Side-chain swaps in a minibinder against a GAF domain-containing protein

The target is a GAF domain-containing protein from Alphaproteobacteria.

Target sequence: MTQDKFNAAIAQFDTAIAAARTGDEAFKALQALTEAVVGVKLFTFMSVDMAAELARRAYTSDPESYPVSGTKPLRYDSWFDIVHKARQYFVANTLEDISKVFPDYELIGSLGCGSVVNMPVVLGGELVGTLNMLHEEQYYTQERVELIRAYLSVPAKLAAAVALRAK

Starting binder sequence: MEKFKEPSKEELIELLKKVMPEDEVESITEEEYEKAAKKARELFSEGPEETPEANFLAFTLAFRFFLRGLR

Predicted complex (target, then binder):
């Protein structure tokens, strides 16, 4: 049953990503897949240009709270070392742990969120951005993180590839 | 950690039949297959998945994505 549900969601993503002409359409398809596979309350993509040392929120599921942005400089903090440099997932499951890393933790909390997964997205050996998934406290258990790795990592690369092609 | 093992052509064709019409699968030319598989392989060169089922599904999805780009 669960495998059949995931197969259906992946087939829907496959159709949608094939039709996508813009980054917005591509990430919308990825958001729908993410909702089907694990669930998500706040879904954003931060594009990163490592050579130019710039980042930008390129997609958001909540433009009122987290609008698409212009570019801003990369910050070389401990989160950067984990996610951008080491290309590891960052996972936190309490608002307290989020507050140690994210200055916007109060806004995160106000949206009912208290857990986060930041997935680095690499294309052709280069980090091109991070997919950011947030939900209530204790939501992104080890089991859910493994589902994200298994079913969302390659779709995220495909969405990023469409977005870069469309620029 | 073990490297991702790409499905054989026969394995990929069988996986494709689960997600697209059989006549569309059978119409894939050798050139289309080689080009799409090459691009999908390049995508997986970074950070392969550990579960065999998920890896085959992910490769199939990437293969289909690039196959459609040829058409």
């Amino acid at each position: 049953m669960t495998q059949d549900k995931f197969n259906a969601a992946i087939a829907q993503f496959d159709t949608a990503i094939a039709a996508a002409r813009t980054g917005d359409e591509a990430f919308k398809a990825l958001q729908a897949l993410t909702e089907a596979v694990v669930g998500v309350k706040l879904f954003t993509f931060m594009s990163v240009d490592m050579a130019a040392e710039l980042a930008r929120r390129a997609y958001t599921s909540d433009p009122e709270s987290y609008p698409v942005s212009g570019t801003k400089p990369l910050r070389y903090d401990s989160w950067f070392d984990i996610v951008h440099k080491a290309r590891q997932y960052f996972v936190a499951n309490t608002l307290e742990d989020i507050s140690k890393v994210f200055p916007d933790y109060e806004l995160i909390g106000s949206l009912g969120c208290g857990s986060v997964v930041n997935m680095p997205v690499v294309l052709g050996g280069e980090l091109v951005g991070t997919l950011n998934m947030l939900h209530e406290e204790q939501y992104y258990t080890q089991e859910r993180v493994e589902l994200i790795r298994a079913y969302l990592s390659v779709p995220a690369k495909l969405a990023a590839a469409v977005a870069l092609r469309a620029k | 950690m073990e490297k991702f093992k790409e499905p054989s052509k026969e394995e990929l064709i069988e996986l494709l039949k689960k997600v697209m019409p059989e006549d569309e699968v059978e119409s894939i030319t050798e050139e289309e297959y080689e080009k799409a598989a090459k691009k999908a392989r390049e995508l997986f060169s970074e950070g392969p998945e550990e579960t065999p089922e998920a890896n085959f599904l992910a490769f199939t999805l990437a293969f289909r994505f690039f196959l459609r780009g040829l058409r």

All structures and binding effects here are model predictions, and experiments might show something different.

Step 1. What happens with the binder swap Glu49 to Tyr? This loop glutamate forms a hydrogen bond with the target's Ser153.

Result: Predicted affinity falls, and the binder cannot be placed on the target with confidence. The bulky ring may be unable to reproduce the glutamate's hydrogen bond. The starting design stays.

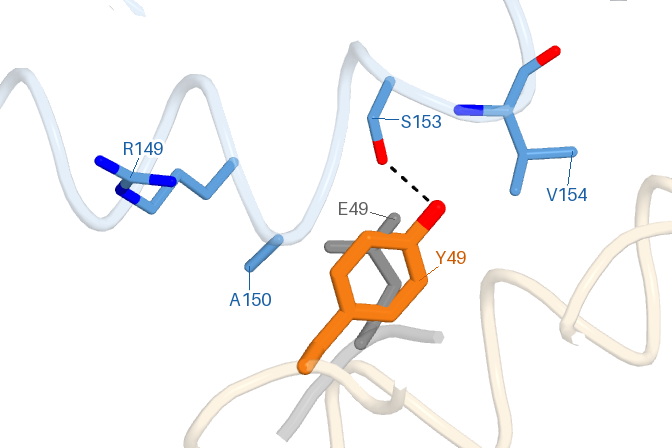
Glu49 to Tyr, with the old side chain in gray, the new one in orange, and target Arg149, Ala150, Ser153 and Val154 in blue. The close-ups each come from a single predicted structure, whose polar contacts are dashed; the text follows the consensus of the predictions, so the two can differ.

Step 2. How does Glu49 to Gly fare, leaving no side chain where the binder meets target Ser153?

Result: The swap is predicted to be harmful and is set aside, again with an uncertain pose. Since both a large and a tiny replacement do worse, the glutamate's own polar contact probably matters.

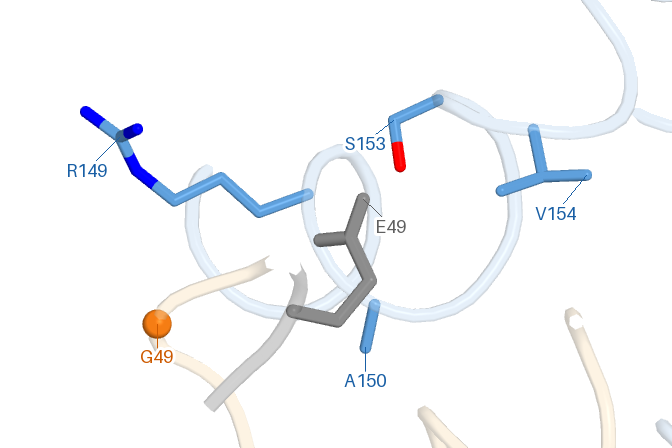
Glu49 to Gly, laid onto the earlier pose, near target Ser153 and Val154.

Step 3. Ala58, in the binder's fourth helix, rests against target Val154. What does Ala58 to Met do?

Result: Predicted affinity rises sharply, making this the best design so far. Methionine keeps the contact with target Val154 and also reaches Ile10, Tyr151 and Pro155, while a few neighboring contacts shift. Its long, flexible side chain likely fills a hydrophobic hollow that alanine leaves mostly empty.

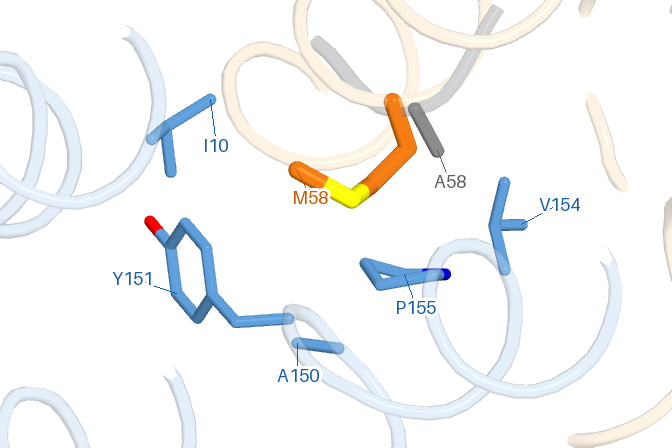
Ala58 to Met among target Ile10, Tyr151, Val154 and Pro155.

Step 4. One turn along that helix, Ala62 just grazes target Val154 and Leu158. What follows from Ala62 to Val?

Result: The swap is predicted to be very harmful, so Ala62 stays. Valine makes the same faint contacts, and the backbone of binder Leu43 loses a hydrogen bond to target Lys157. Valine's branched shape suits helices poorly and may disturb how this one sits.

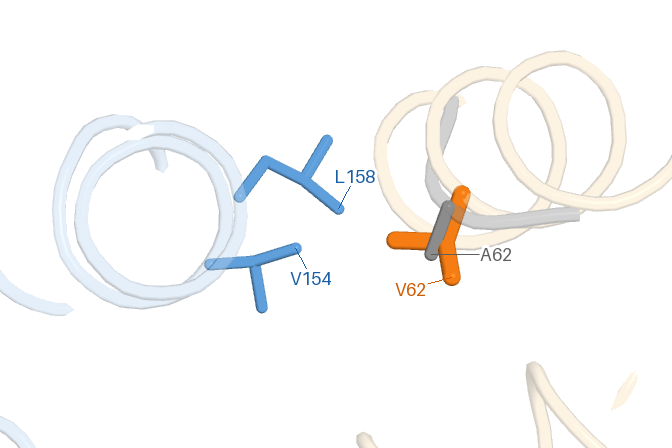
Ala62 to Val beside target Val154 and Leu158.

Step 5. What if Asp23 to Glu, in the binder's second helix, comes together with Glu50 to Phe, in a loop? Neither original residue has a lasting contact with the target.

Result: The pair is predicted to be helpful, and both swaps join Met58 in the best design so far. Glu23 makes no stable contact, while Phe50 lies against target Ala150. That new nonpolar contact is a plausible reason, but neither swap is tested alone.

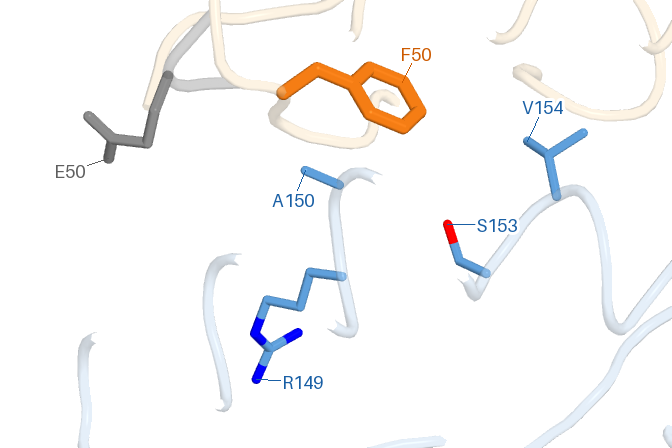
Glu50 to Phe near target Ala150 and Val154, with the old binder laid onto the new pose.

Step 6. How do Met58 to Phe and Phe65 to Asp work together in the binder's fourth helix? Met58 touches target Ile10, Tyr151, Val154 and Pro155, and Phe65 covers target Ile17, Leu158, Ala161 and Val162.

Result: Predicted affinity falls steeply, no reliable pose emerges, and neither swap is kept. Aspartate would put a charge on a greasy surface, and a rigid ring may fit poorly at position 58. Their effects cannot be separated here.

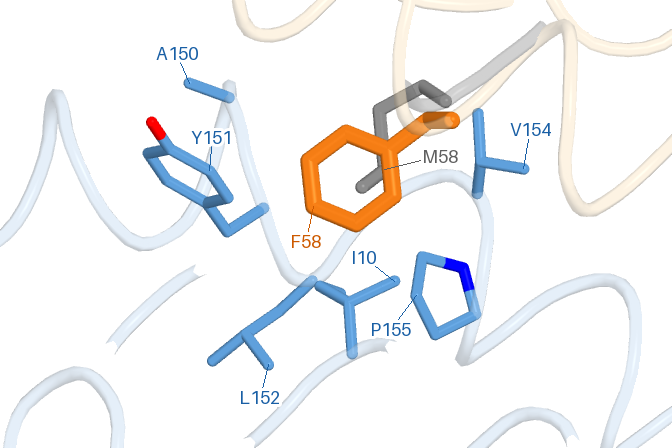
Met58 to Phe, laid onto the earlier pose, among target Ile10, Tyr151, Val154 and Pro155.

Step 7. Arg64, in the binder's fourth helix, forms a salt bridge with target Asp14. What is the effect of Arg64 to Asn?

Result: There is a large fall in predicted affinity, and Arg64 is retained. Asparagine hardly reaches the aspartate. Being short and neutral, it presumably cannot replace the attraction between opposite charges.

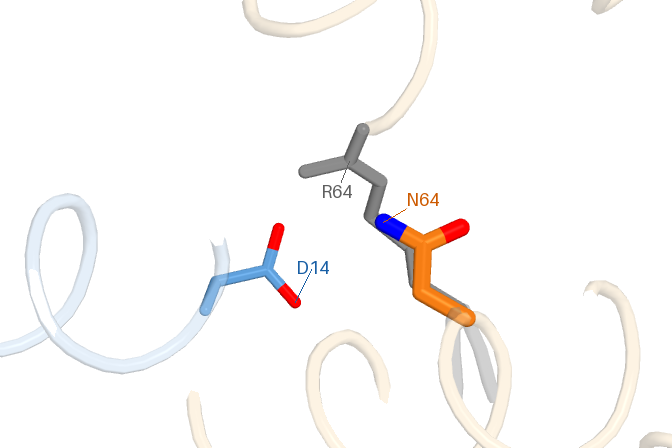
Arg64 to Asn opposite target Asp14.

Step 8. What does Met58 to Ala do now that the binder carries Glu23 and Phe50? The methionine sits among target Ile10, Tyr151, Val154 and Pro155.

Result: The reversal is predicted to be very harmful, so Met58 remains. Alanine touches only target Val154, and binder Leu57 loses contact with target Ile10. This supports the idea that the hollow needs filling.

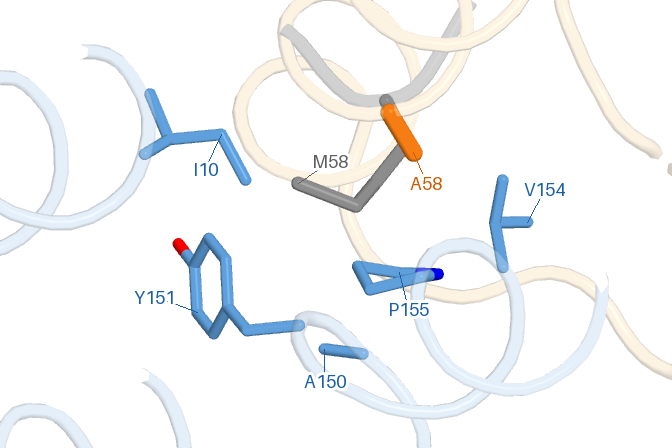
Met58 to Ala among target Ile10, Tyr151, Val154 and Pro155.

Step 9. Near the end of the binder's fourth helix, Arg68 makes a salt bridge with target Asp14 and leans on Ala18. How does Arg68 to Leu fare?

Result: Predicted affinity falls a long way, and the arginine stays. Leucine only brushes target Ala18 and has no charge to pair with Asp14. The missing salt bridge is the likely cost, even with binder Arg64 still nearby.

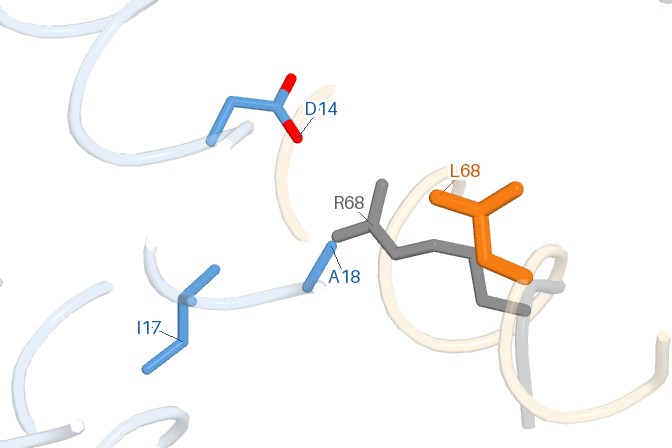
Arg68 to Leu beside target Asp14, Ile17 and Ala18.

Step 10. What comes of combining Glu46 to Arg with Met58 to Glu? Binder Glu46, in a loop, has a salt bridge to target Lys157, while Met58 occupies the hollow by target Ile10 and Tyr151.

Result: Together they are predicted to be very harmful, leave the pose in doubt, and are dropped. Arginine could repel the lysine, and glutamate would bury a charge among nonpolar groups. Either or both may be responsible.

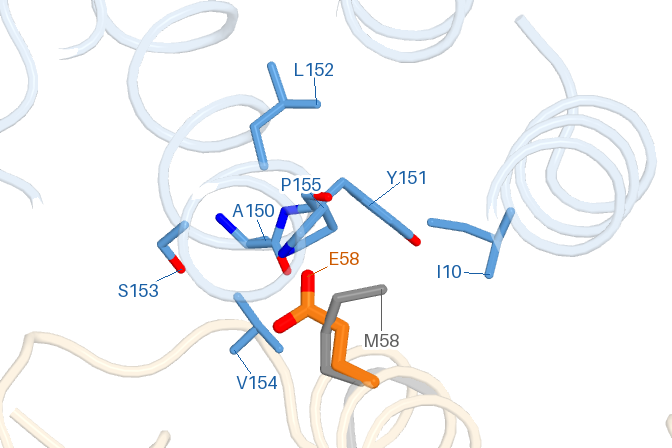
Met58 to Glu, laid onto the earlier pose, among target Ile10, Tyr151, Val154 and Pro155.

Step 11. Leu61, in the binder's fourth helix, nestles against target Ile10, Phe13, Asp14, Pro155 and Leu158. What happens with Leu61 to Asp?

Result: Predicted affinity falls heavily, with no trustworthy placement of the binder, so Leu61 stays. Aspartate probably gives up the hydrophobic packing while bringing a negative charge close to the target's own Asp14.

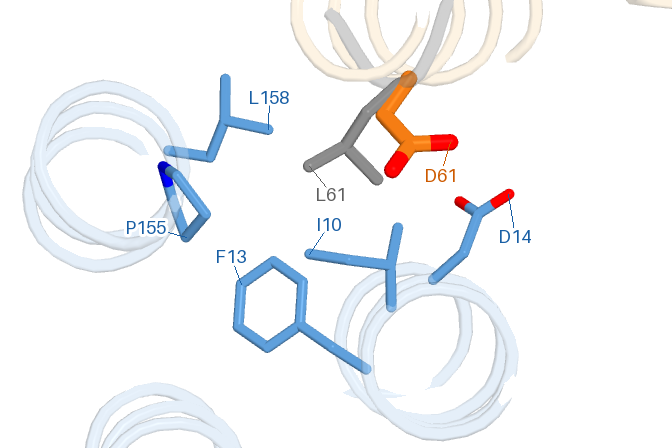
Leu61 to Asp, laid onto the earlier pose, among target Ile10, Phe13, Asp14, Pro155 and Leu158.

Step 12. What about Phe44 to Val in the binder's third helix, where the ring lies against target Val154?

Result: This swap is predicted to be harmful and is not kept. The new side chain scarcely meets target Val154, and binder Phe65 loses its contact with target Ile17, although some contacts form elsewhere. Valine seems too short to span the gap.

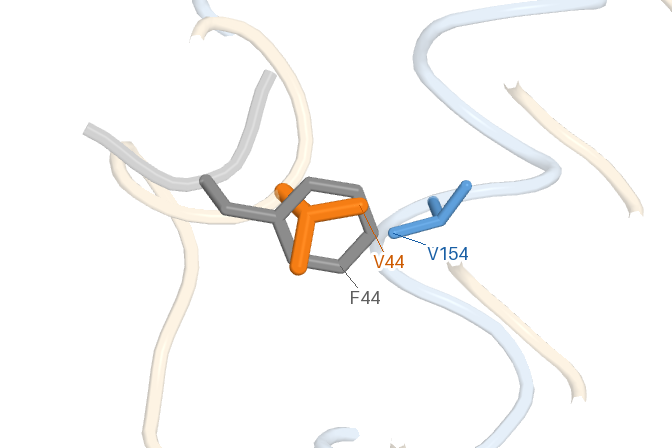
Phe44 to Val next to target Val154.

Step 13. How does the binder respond when Phe44 to Val is paired with Met58 to Phe? Both original residues touch target Val154, and the methionine also meets Ile10, Tyr151 and Pro155.

Result: Predicted affinity falls sharply, and both swaps are discarded. Val44 again makes only faint contact, and Phe58 keeps target Tyr151, Val154 and Pro155 but misses Ile10. The fall is larger than with Val44 alone, which suggests that a stiff ring fits this hollow less well than methionine.

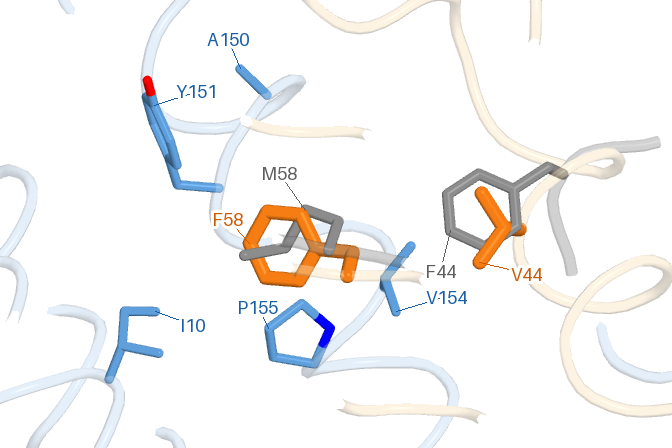
Met58 to Phe and Phe44 to Val, with target Ile10, Tyr151, Val154 and Pro155.

Step 14. Leu43, in the binder's third helix, presses against target Lys157 and hydrogen bonds to it through the backbone. What does Leu43 to His change?

Result: Histidine is predicted to be very harmful, so leucine remains. The backbone bond survives, but the packing on the lysine disappears. A polar ring is probably a poorer partner than leucine for the hydrocarbon stem of lysine.

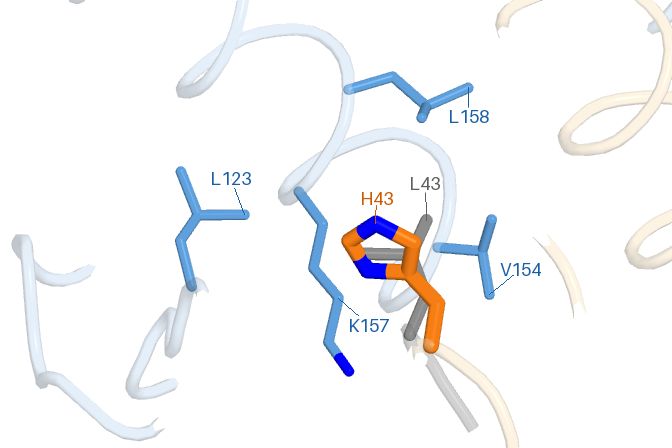
Leu43 to His near target Leu123, Val154, Lys157 and Leu158.

Step 15. What happens when Phe50 to Val, in the binder's loop, accompanies Leu57 to His, in its fourth helix? Phe50 touches target Ala150, and Leu57 touches target Ile10.

Result: Predicted affinity falls, and neither swap goes forward. Val50 still meets target Ala150, while His57 trades target Ile10 for packing and a hydrogen bond with Gln3. The polar contact may not repay the lost hydrophobic one, though the smaller residue at position 50 could also contribute.

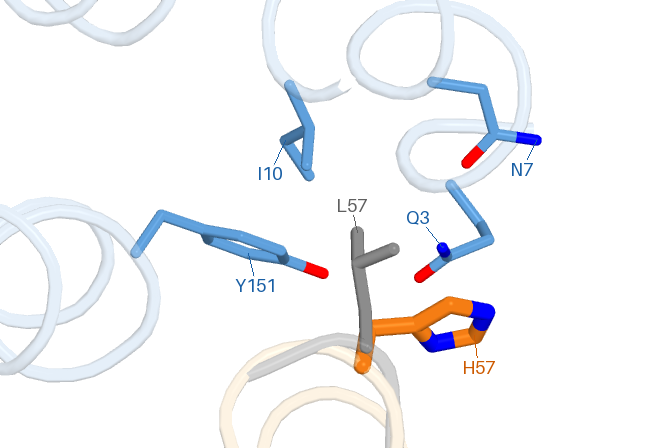
Leu57 to His near target Gln3, Asn7, Ile10 and Tyr151.

Step 16. Binder Arg64 still holds its salt bridge with target Asp14. What is the outcome of Arg64 to Asp?

Result: The swap is predicted to be very harmful and is rejected. Two negative charges now sit close together and likely repel. Along with the asparagine variant, this points to a need for positive charge at position 64.

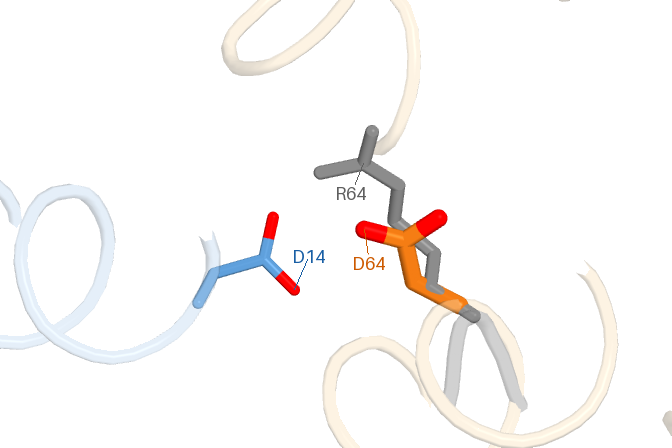
Arg64 to Asp opposite target Asp14.

Step 17. How does Ala62 to Val fare with Glu23 and Phe50 now in the binder? The alanine still only skims target Val154 and Leu158.

Result: Once more predicted affinity falls steeply, and Ala62 is kept. This time valine does settle against target Leu158, but binder Leu43 loses its backbone bond and binder Phe65 leaves target Ile17. The contacts give no clear explanation, although both attempts fit the idea that this helix position favors a small, unbranched residue.

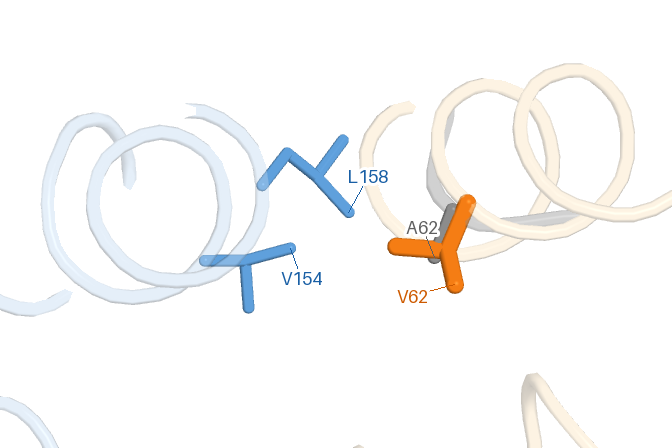
Ala62 to Val beside target Val154 and Leu158.

Step 18. What do Ile13 to Leu and Phe44 to Leu do together? Ile13, in the binder's first helix, has no regular contact with the target, and Phe44 rests on target Val154.

Result: The pair is predicted to be harmless but brings no clear gain, so the best design so far is unchanged. Leu13 makes no lasting contact, and Leu44 keeps the packing on target Val154, apparently having the reach that valine lacks. The backbone bond of binder Leu43 is lost here too, so its loss alone is unlikely to explain the earlier falls.

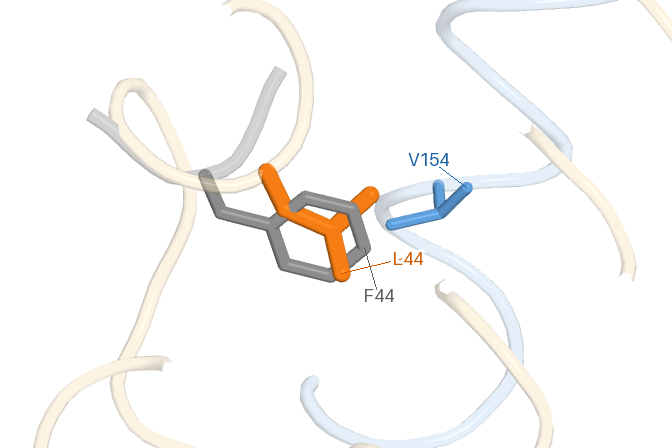
Phe44 to Leu next to target Val154.

Step 19. Pro48 lies in the loop between the binder's third and fourth helices, without a consistent partner on the target. What follows from Pro48 to Glu?

Result: Predicted affinity rises, and the swap is kept. Glu48 forms a salt bridge with target Lys157, and binder Phe50 now also reaches target Val154. The charge pair probably helps, and removing the rigid proline may let the loop settle more closely.

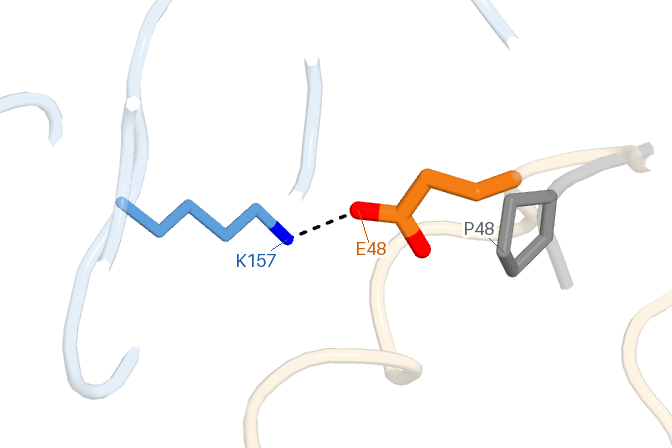
Pro48 to Glu beside target Lys157.

The best design overall comes from step 19 and carries Asp23 to Glu, Pro48 to Glu, Glu50 to Phe and Ala58 to Met. Its predicted affinity is far above that of the start, and its interface is modelled with confidence.

Final binder sequence: MEKFKEPSKEELIELLKKVMPEEEVESITEEEYEKAAKKARELFSEGEEFTPEANFLMFTLAFRFFLRGLR

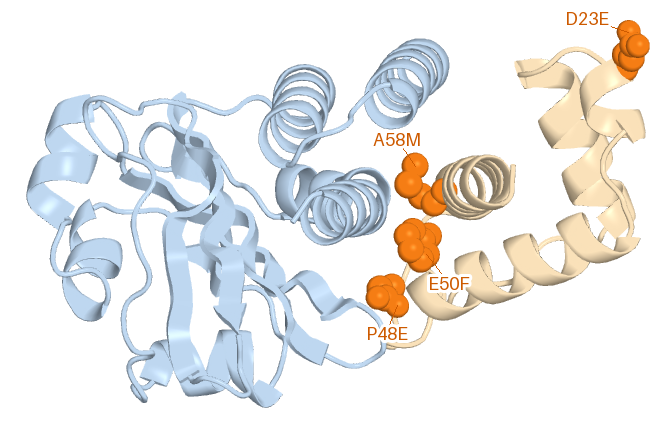
The whole final complex, with the target in pale blue, the binder in pale orange, and side chains that differ from the start as orange spheres.

Against this target, the predictions favor a hydrophobic face on the binder's fourth helix. Position 58 does best with long, flexible methionine, which reaches target Ile10, Tyr151, Val154 and Pro155. Binder Leu61 and Phe65 extend that face across target Phe13, Ile17 and Leu158, although Phe65 is never changed alone. Alongside it, binder positions 64 and 68 both favor a long, positive side chain that can pair with target Asp14.

In the third helix, the predictions favor leucine at position 43 and a nonpolar residue at 44 long enough to reach target Val154, such as phenylalanine or leucine. The following loop does best with glutamate at 48 for target Lys157 and with glutamate retained at 49. Phenylalanine at 50 also appears useful, though the evidence comes from paired swaps.

The predictions argue against acidic residues on the hydrophobic face or opposite target Asp14, and against replacing either of those arginines with a shorter, neutral residue. They also disfavor histidine at binder position 43, valine at 44 or 62, and alanine or, probably, a rigid ring at 58.